A lone tryptophan, set on a strand amid a methionine-rich surface, was the most distinctive residue of this site on a polyketide cyclase from Microbacteriaceae. The binder was a 64-residue miniprotein. All structures and outcomes here were computed, and no affinity was measured.

Target sequence: MTDTDETRFERVSADSVQIDGRTLTVGRLIHAPAEEIFDLLADPHQQIDADGMDMLRGADPDAGPIERVGDVFTMRMHAEKMGGDYEMENHVTKFERDVEIGWMPARPGHEPHGVQWTWQLEPEDDDSTYVTLVYDWDAVTSEKMLAGKFPPFPVEHFTASLQTLADAVEDDDWDDFDEEDEELGDLSDEG

Starting binder: MEFDFDNEEDTKDYDDDELFILKAAIKYVKDERDYNKKNGGPPTPLAYLSVDELLPFFFIFLIQ

Structure prediction before any mutation:
Amino acid sequence: MTDTDETRFERVSADSVQIDGRTLTVGRLIHAPAEEIFDLLADPHQQIDADGMDMLRGADPDAGPIERVGDVFTMRMHAEKMGGDYEMENHVTKFERDVEIGWMPARPGHEPHGVQWTWQLEPEDDDSTYVTLVYDWDAVTSEKMLAGKFPPFPVEHFTASLQTLADAVEDDDWDDFDEEDEELGDLSDEG
Amino acid sequence: MEFDFDNEEDTKDYDDDELFILKAAIKYVKDERDYNKKNGGPPTPLAYLSVDELLPFFFIFLIQ
Repeated sequence: MTDTDETRFERVSADSVQIDGRTLTVGRLIHAPAEEIFDLLADPHQQIDADGMDMLRGADPDAGPIERVGDVFTMRMHAEKMGGDYEMENHVTKFERDVEIGWMPARPGHEPHGVQWTWQLEPEDDDSTYVTLVYDWDAVTSEKMLAGKFPPFPVEHFTASLQTLADAVEDDDWDDFDEEDEELGDLSDEG
Repeated sequence: MEFDFDNEEDTKDYDDDELFILKAAIKYVKDERDYNKKNGGPPTPLAYLSVDELLPFFFIFLIQ
């Protein structure tokens, strides 16, 4: 480990949602390397594997990976309340390879409303990463939106996004399935 | 609920994004009401809301 702690993301308690002011935070240890998790989050075609709301349906066929702040990517969405399919544009506002990626959603052709989604990755070791999902509405200025509830949906959807991401990147047997020649002598009753 | 998207008095207090999701919201409530009436069920809880009360339930579709 290096000689100095750089700016590190503050961890929340496992399996809990934390709300502080206009920021919701949830975190989870995911048993995968940070690079693998980041590659999924940076690929619009794979983002359905981090969607705890079951609203994403896909990206444009020509969509490439997110590469920098200022990128805009479009996702096809689905909701019965919206009468089926619709689109959202995501304006990338944070991008640090293997560390942090985030965006603000907007209706196509419109400016973002101020909601910020952010994924933060802190490696635990080569095979595991503490992942934090941050949902922030401090930049929302619409009086009608602010008069409503934030978040505008049940908080368990945030933990579901982390669960879906974990399901996508963790091996089915993340504790390493090689049947080692581990000693199975259960002669524990010798004592 | 009566809301006329071609009537300036109904629409003047809403921006384009709000009118966009409001179209979906009113259609959803109307379709659920019609379905429930035909099938003998009660209206959904959303059917009792005013336009301004209904709108926040649909903001998620602008910010997801």

The binder's second helix lay along the target's Arg107, His113, Met82 and Lys81, while its third helix and tail met Met55, Met145, Phe150 and Pro152. Each candidate carried mutations in the binder and was compared with the current lead, initially the starting design.

## Candidate 1: positions 24 and 62

The model suggested that p.Ala24Pro with p.Leu62Phe left affinity lower than before, so neither was kept. Pro24 still touched the target's Met82, and Phe62 added Met88 and Arg107 to the leucine's partners, His113 and Met145. However, binder Glu18 lost its salt bridge to target Lys144. A proline within the second helix could have strained it, though the pairing left the cause open.

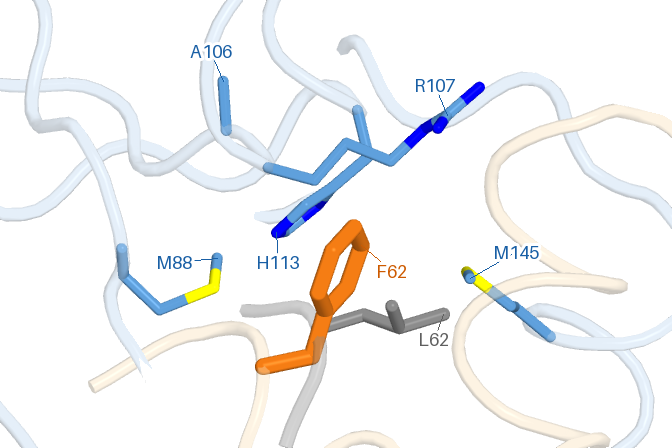
The p.Leu62Phe site with target Met88, Arg107, His113 and Met145, showing the old side chain in gray, the new in orange and target residues in blue. Throughout, dashed lines are the polar contacts of just the one model drawn; the text follows the consensus of the predictions, so the two can differ.

## Candidate 2: positions 16 and 62

Carrying p.Asp16Glu and p.Leu62Ile, the binder was predicted to bind like the current lead, which stayed. Asp16 had only grazed the target's Arg107; Glu16 made a backbone hydrogen bond to it and another hydrogen bond to His110. Ile62 gained target Met88, Arg107 and a backbone hydrogen bond to His113, while binder Ile63 lost Val115. The added contacts brought no net benefit.

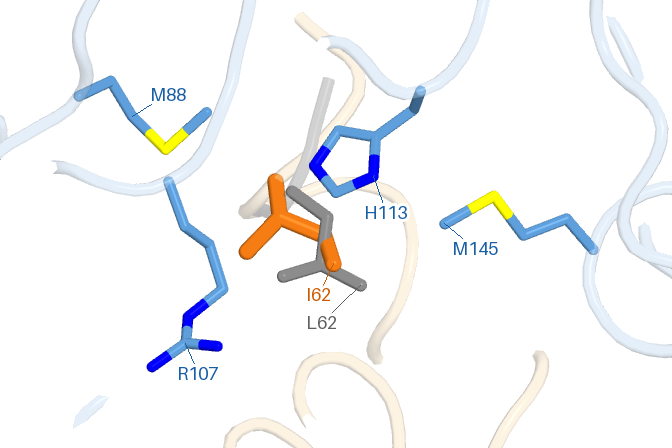
The p.Leu62Ile site with target Met88, Arg107, His113 and Met145.

## Candidate 3: positions 16 and 17

With p.Asp16His and p.Asp17Trp, predicted binding went down, and both were dropped. His16 leaned on the target's His110, and Trp17 spread across Met88, Ala106, Arg107 and His113, hydrogen bonding to the Glu111 backbone. Gone were the aspartate's salt bridge to Arg107 and hydrogen bond to His113. I suspect this basic patch preferred a carboxylate to extra bulk.

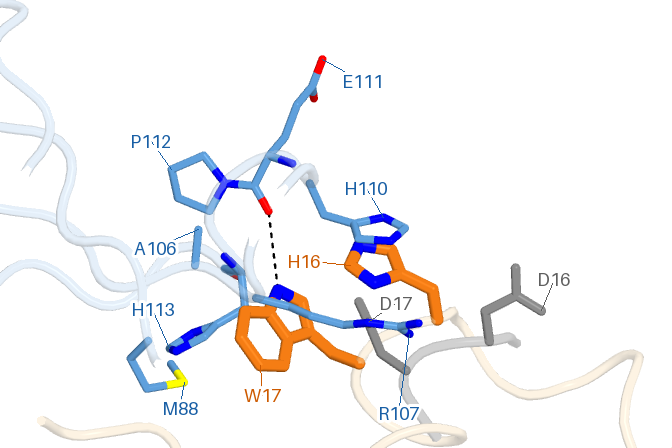
The p.Asp17Trp and p.Asp16His sites with target Met88, Arg107, His110, Glu111 and His113.

## Candidate 4: positions 16 and 61

In the model, p.Asp16Glu with p.Phe61Tyr left affinity about where it was, and the current lead stood. Glu16 again reached the target's Arg107 and His110. Tyr61 sat against the same target residues as the phenylalanine: Met55, Ala79, Lys81, Met82 and Tyr86. The hydroxyl apparently fitted but found no partner.

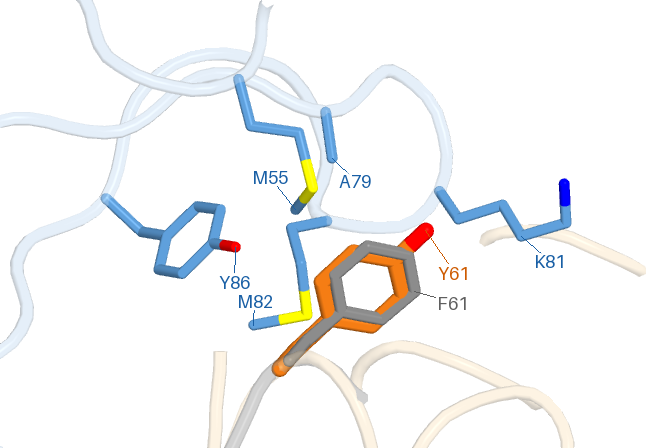
The p.Phe61Tyr site with target Met55, Ala79, Lys81, Met82 and Tyr86.

## Candidate 5: positions 46 and 56

A binder bearing p.Leu46Phe and p.Pro56Ala was expected to bind much like the current lead, and was not taken forward. Phe46 rested on the target's Lys81, which the leucine had only brushed, while Ala56, like the proline, stayed at the fringe near Gly148. Small gains elsewhere may have been offset by losses, including the salt bridge from binder Glu18 to target Lys144.

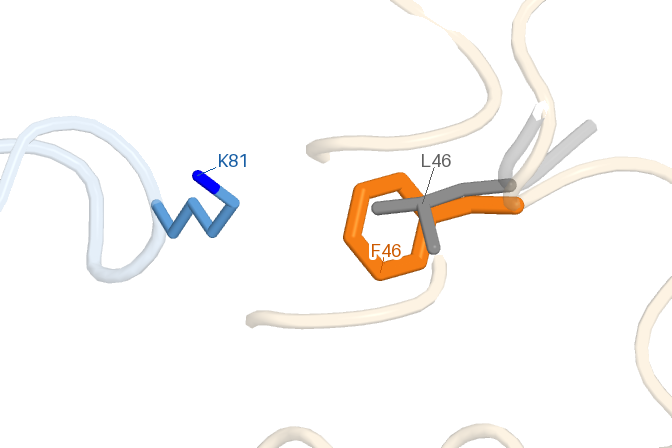
The p.Leu46Phe site with target Lys81.

## Candidate 6: positions 14 and 24

When p.Tyr14Phe and p.Ala24Gly were combined, computed binding fell sharply, and both were discarded. Tyr14 had lain against the target's Lys144 and Ala24 against Met82, but the mutant could not be placed reliably, leaving no new contacts to read. Glycine may have loosened the second helix, although the missing hydroxyl could also have mattered.

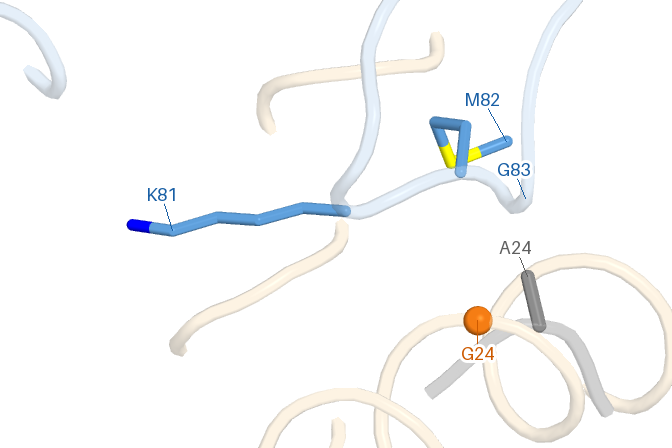
The p.Ala24Gly site with target Lys81, Met82 and Gly83.

## Candidate 7: positions 58 and 64

The model put affinity higher than before with p.Phe58Tyr and p.Gln64Tyr, and this became the current lead. Tyr58 kept the phenylalanine's contact with target Lys81, added Met82 and hydrogen bonded to the Lys81 backbone. Gln64 had touched only the target's Met55 and Met77; Tyr64 also reached Met53, Leu56, Trp117 and Phe153, and hydrogen bonded to Asp51. Tyrosine seemed well suited to a greasy pocket with an acidic partner, though either mutation could have contributed.

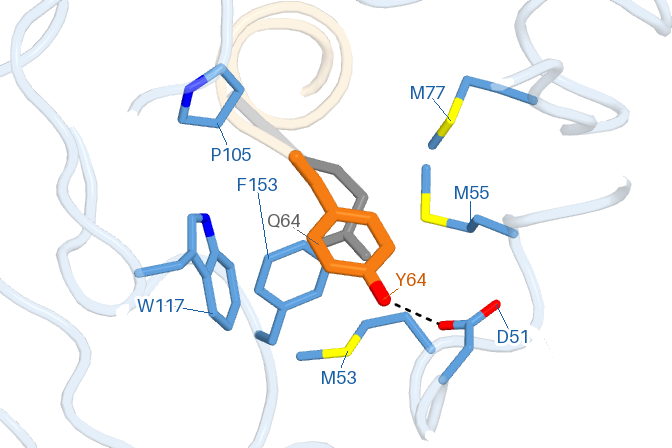
The p.Gln64Tyr site with target Asp51, Met53, Met55, Met77, Trp117 and Phe153.

## Candidate 8: positions 17 and 61

With p.Asp17Gly and p.Phe61Trp, the binder was predicted to bind far worse than the current lead, and neither survived. No trustworthy arrangement of the complex emerged. Glycine removed the carboxylate that had engaged the target's Arg107 and His113, while tryptophan may have overfilled the space between Met55, Met82 and Tyr86. Either could have been responsible.

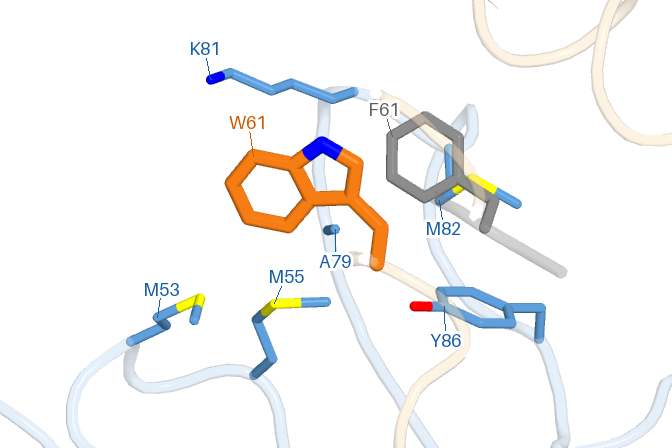
The p.Phe61Trp site with target Met53, Met55, Ala79, Lys81, Met82 and Tyr86.

## Candidate 9: positions 60 and 64

Modelled binding declined with p.Ile60Phe and the reversion p.Tyr64Gln, so the current lead held. Phe60 added the target's Met53 and Met55 to the isoleucine's Pro152 and Phe153. Gln64 retreated to Met55 and Met77, giving up Trp117 and the hydrogen bond to Asp51. That pointed to Tyr64 being valuable, although a cost from Phe60 could not be excluded.

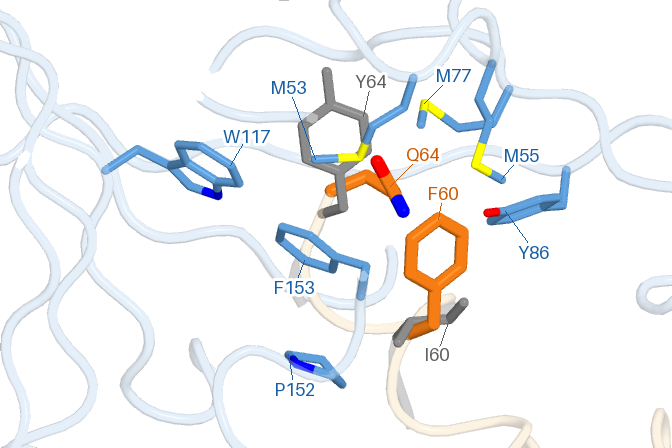
The p.Tyr64Gln and p.Ile60Phe sites with target Met53, Met55, Met77, Trp117, Pro152 and Phe153.

## Candidate 10: positions 14 and 24

The model suggested that p.Tyr14Pro with p.Ala24Arg left affinity far lower, and both were rejected. Pro14 lost the tyrosine's contact with target Lys144. Arg24 stayed on Met82 and hydrogen bonded to the backbone of target Met82 and Asp85, but binder Asp17 slipped from its packing against His110 and His113. The second helix perhaps sat less well, whichever mutation disturbed it.

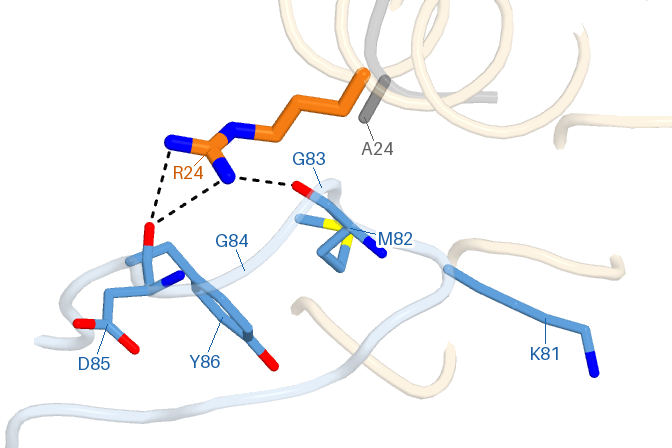
The p.Ala24Arg site with target Lys81, Met82, Asp85 and Tyr86.

## Candidate 11: position 58

Carrying p.Tyr58Asp alone, the binder was expected to bind worse than the current lead, so the tyrosine stayed. Asp58 formed a salt bridge with the target's Lys81, but the ring's packing against Lys81 and Met82 vanished. The binder shifted, with Phe59 leaving target Met145 and Phe61 leaving Met82. Covering the lysine's aliphatic stem was apparently worth more than pairing with its charge.

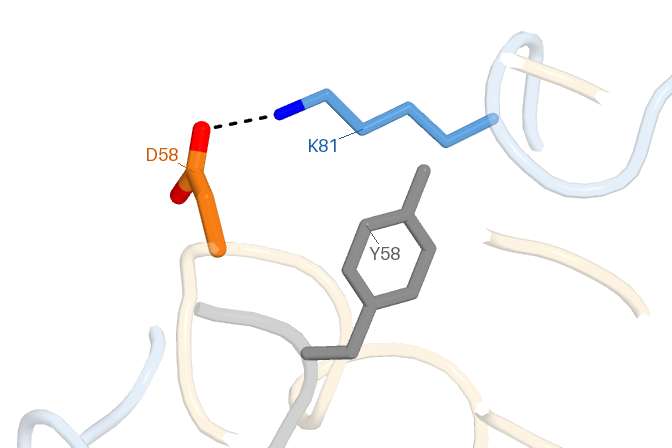
The p.Tyr58Asp site with target Lys81, the old binder laid onto the new pose.

## Candidate 12: position 63

With p.Ile63Leu, predicted binding went up, making this the current lead. Like the isoleucine, Leu63 nestled against the target's Val115, Met145 and Phe150 and made a backbone hydrogen bond to Trp117. Binder Tyr14 actually lost touch with target Lys144. The contacts did not explain the gain; moving the branch one carbon outward may simply have improved the fit.

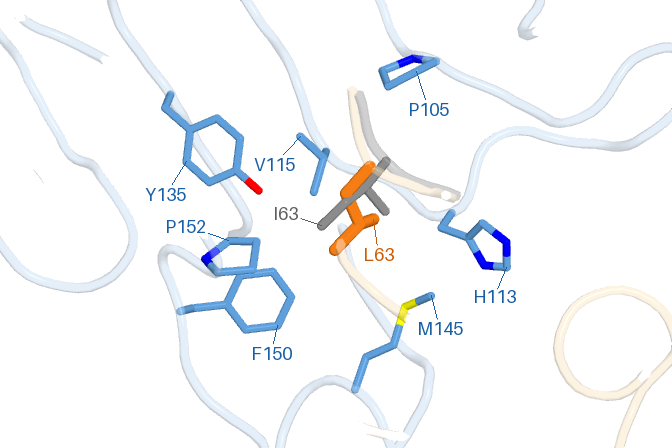
The p.Ile63Leu site with target Val115, Tyr135, Met145, Phe150 and Pro152.

## Candidate 13: positions 58 and 62

In the model, p.Tyr58Glu with p.Leu62Tyr left affinity far below the current lead's, and neither was retained. The binder's position became too uncertain to interpret. An acid again replaced the ring that had covered target Lys81 and Met82, and tyrosine may have crowded the leucine's place beside Arg107, His113 and Met145. Their shares could not be separated.

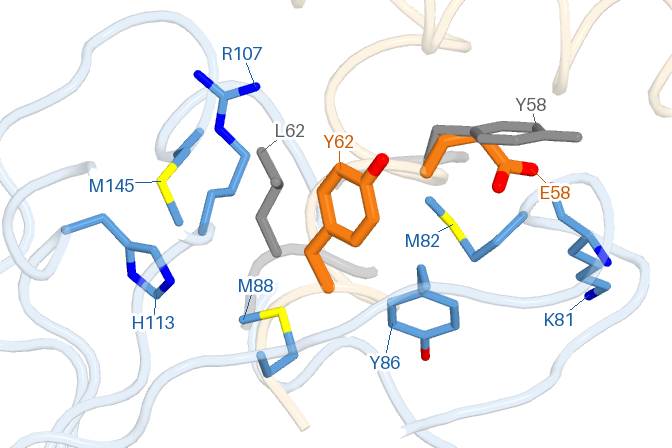
The p.Leu62Tyr and p.Tyr58Glu sites with target Lys81, Met82, Met88, Arg107, His113 and Met145.

## Candidate 14: positions 56 and 60

Bearing p.Pro56Ala and p.Ile60Lys, the binder was predicted to bind better than the current lead, and replaced it. Pro56 had made no consistent contact, and Ala56 merely skimmed the target's Lys144, Ala147 and Gly148. Lys60 lay on target Pro152 and Phe153 as the isoleucine had, presumably through its methylenes, and binder Phe57 picked up target Lys81. Alanine might have eased the third helix, but it had brought no gain in candidate 5, so credit remained uncertain.

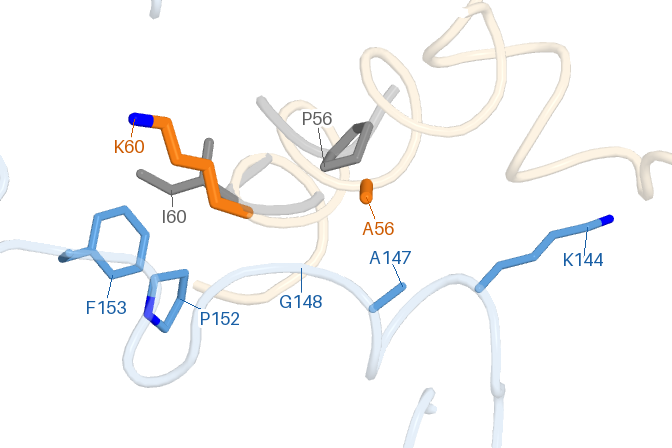
The p.Ile60Lys and p.Pro56Ala sites with target Lys144, Ala147, Gly148, Pro152 and Phe153.

## Candidate 15: positions 21 and 59

Computed binding stayed put with p.Ile21Leu and p.Phe59Tyr, and the current lead remained. Leu21 settled against the target's Met82, which the isoleucine had scarcely reached, and Tyr59 kept the phenylalanine's contacts with Lys144 and Met145. These conservative swaps seemed to preserve the packing without usefully extending it.

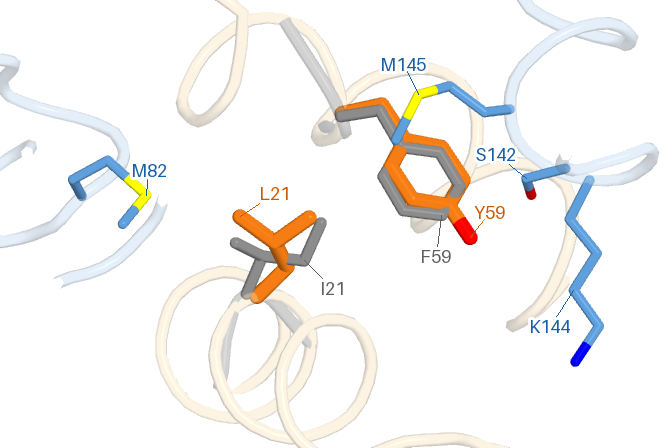
The p.Phe59Tyr and p.Ile21Leu sites with target Met82, Ser142, Lys144 and Met145.

## Candidate 16: position 59

The model suggested that p.Phe59Tyr alone left affinity about where it was, so it was not adopted. Either ring lay against the target's Lys144 and Met145, and the hydroxyl made no new hydrogen bond. This implied that Leu21 had also been roughly neutral in the previous candidate.

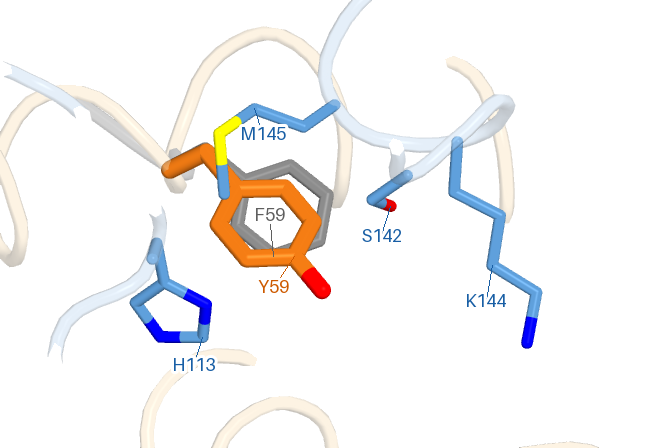
The p.Phe59Tyr site with target His113, Ser142, Lys144 and Met145.

## What the target wanted

The best design was candidate 14, carrying p.Pro56Ala, p.Phe58Tyr, p.Ile60Lys, p.Ile63Leu and p.Gln64Tyr. It was predicted to bind far better than the starting design, with a confidently modelled interface.

Final binder: MEFDFDNEEDTKDYDDDELFILKAAIKYVKDERDYNKKNGGPPTPLAYLSVDELLAFYFKFLLY

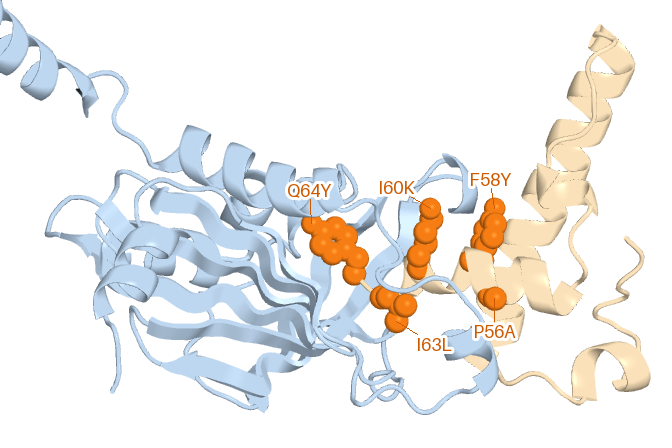
The whole final complex, with the target in pale blue, the binder in pale orange and side chains that differ from the start as orange spheres.

Binder positions 58 to 64 carried much of the interface. The predictions favored tyrosine at 64, reaching the target's Trp117, Asp51 and surrounding methionines, and leucine over isoleucine at 63, against Val115, Met145 and Phe150. They favored a ring at 58, over target Lys81 and Met82, and accepted phenylalanine or tyrosine at 59 and 61. Leucine or isoleucine served at 62, and lysine at 60 alongside alanine at 56. On the second helix, they favored keeping Asp17 against the target's Arg107 and His113, and Ala24 against Met82.

The clearest thing to avoid was an acid at binder position 58. Replacing Tyr14, Asp17 or Ala24, or placing tryptophan at 61 or an aromatic residue at 60 or 62, also accompanied weaker predicted binding, but always together with another mutation. Throughout, the predictions appeared to favor well-fitted side chains over a mere accumulation of contacts.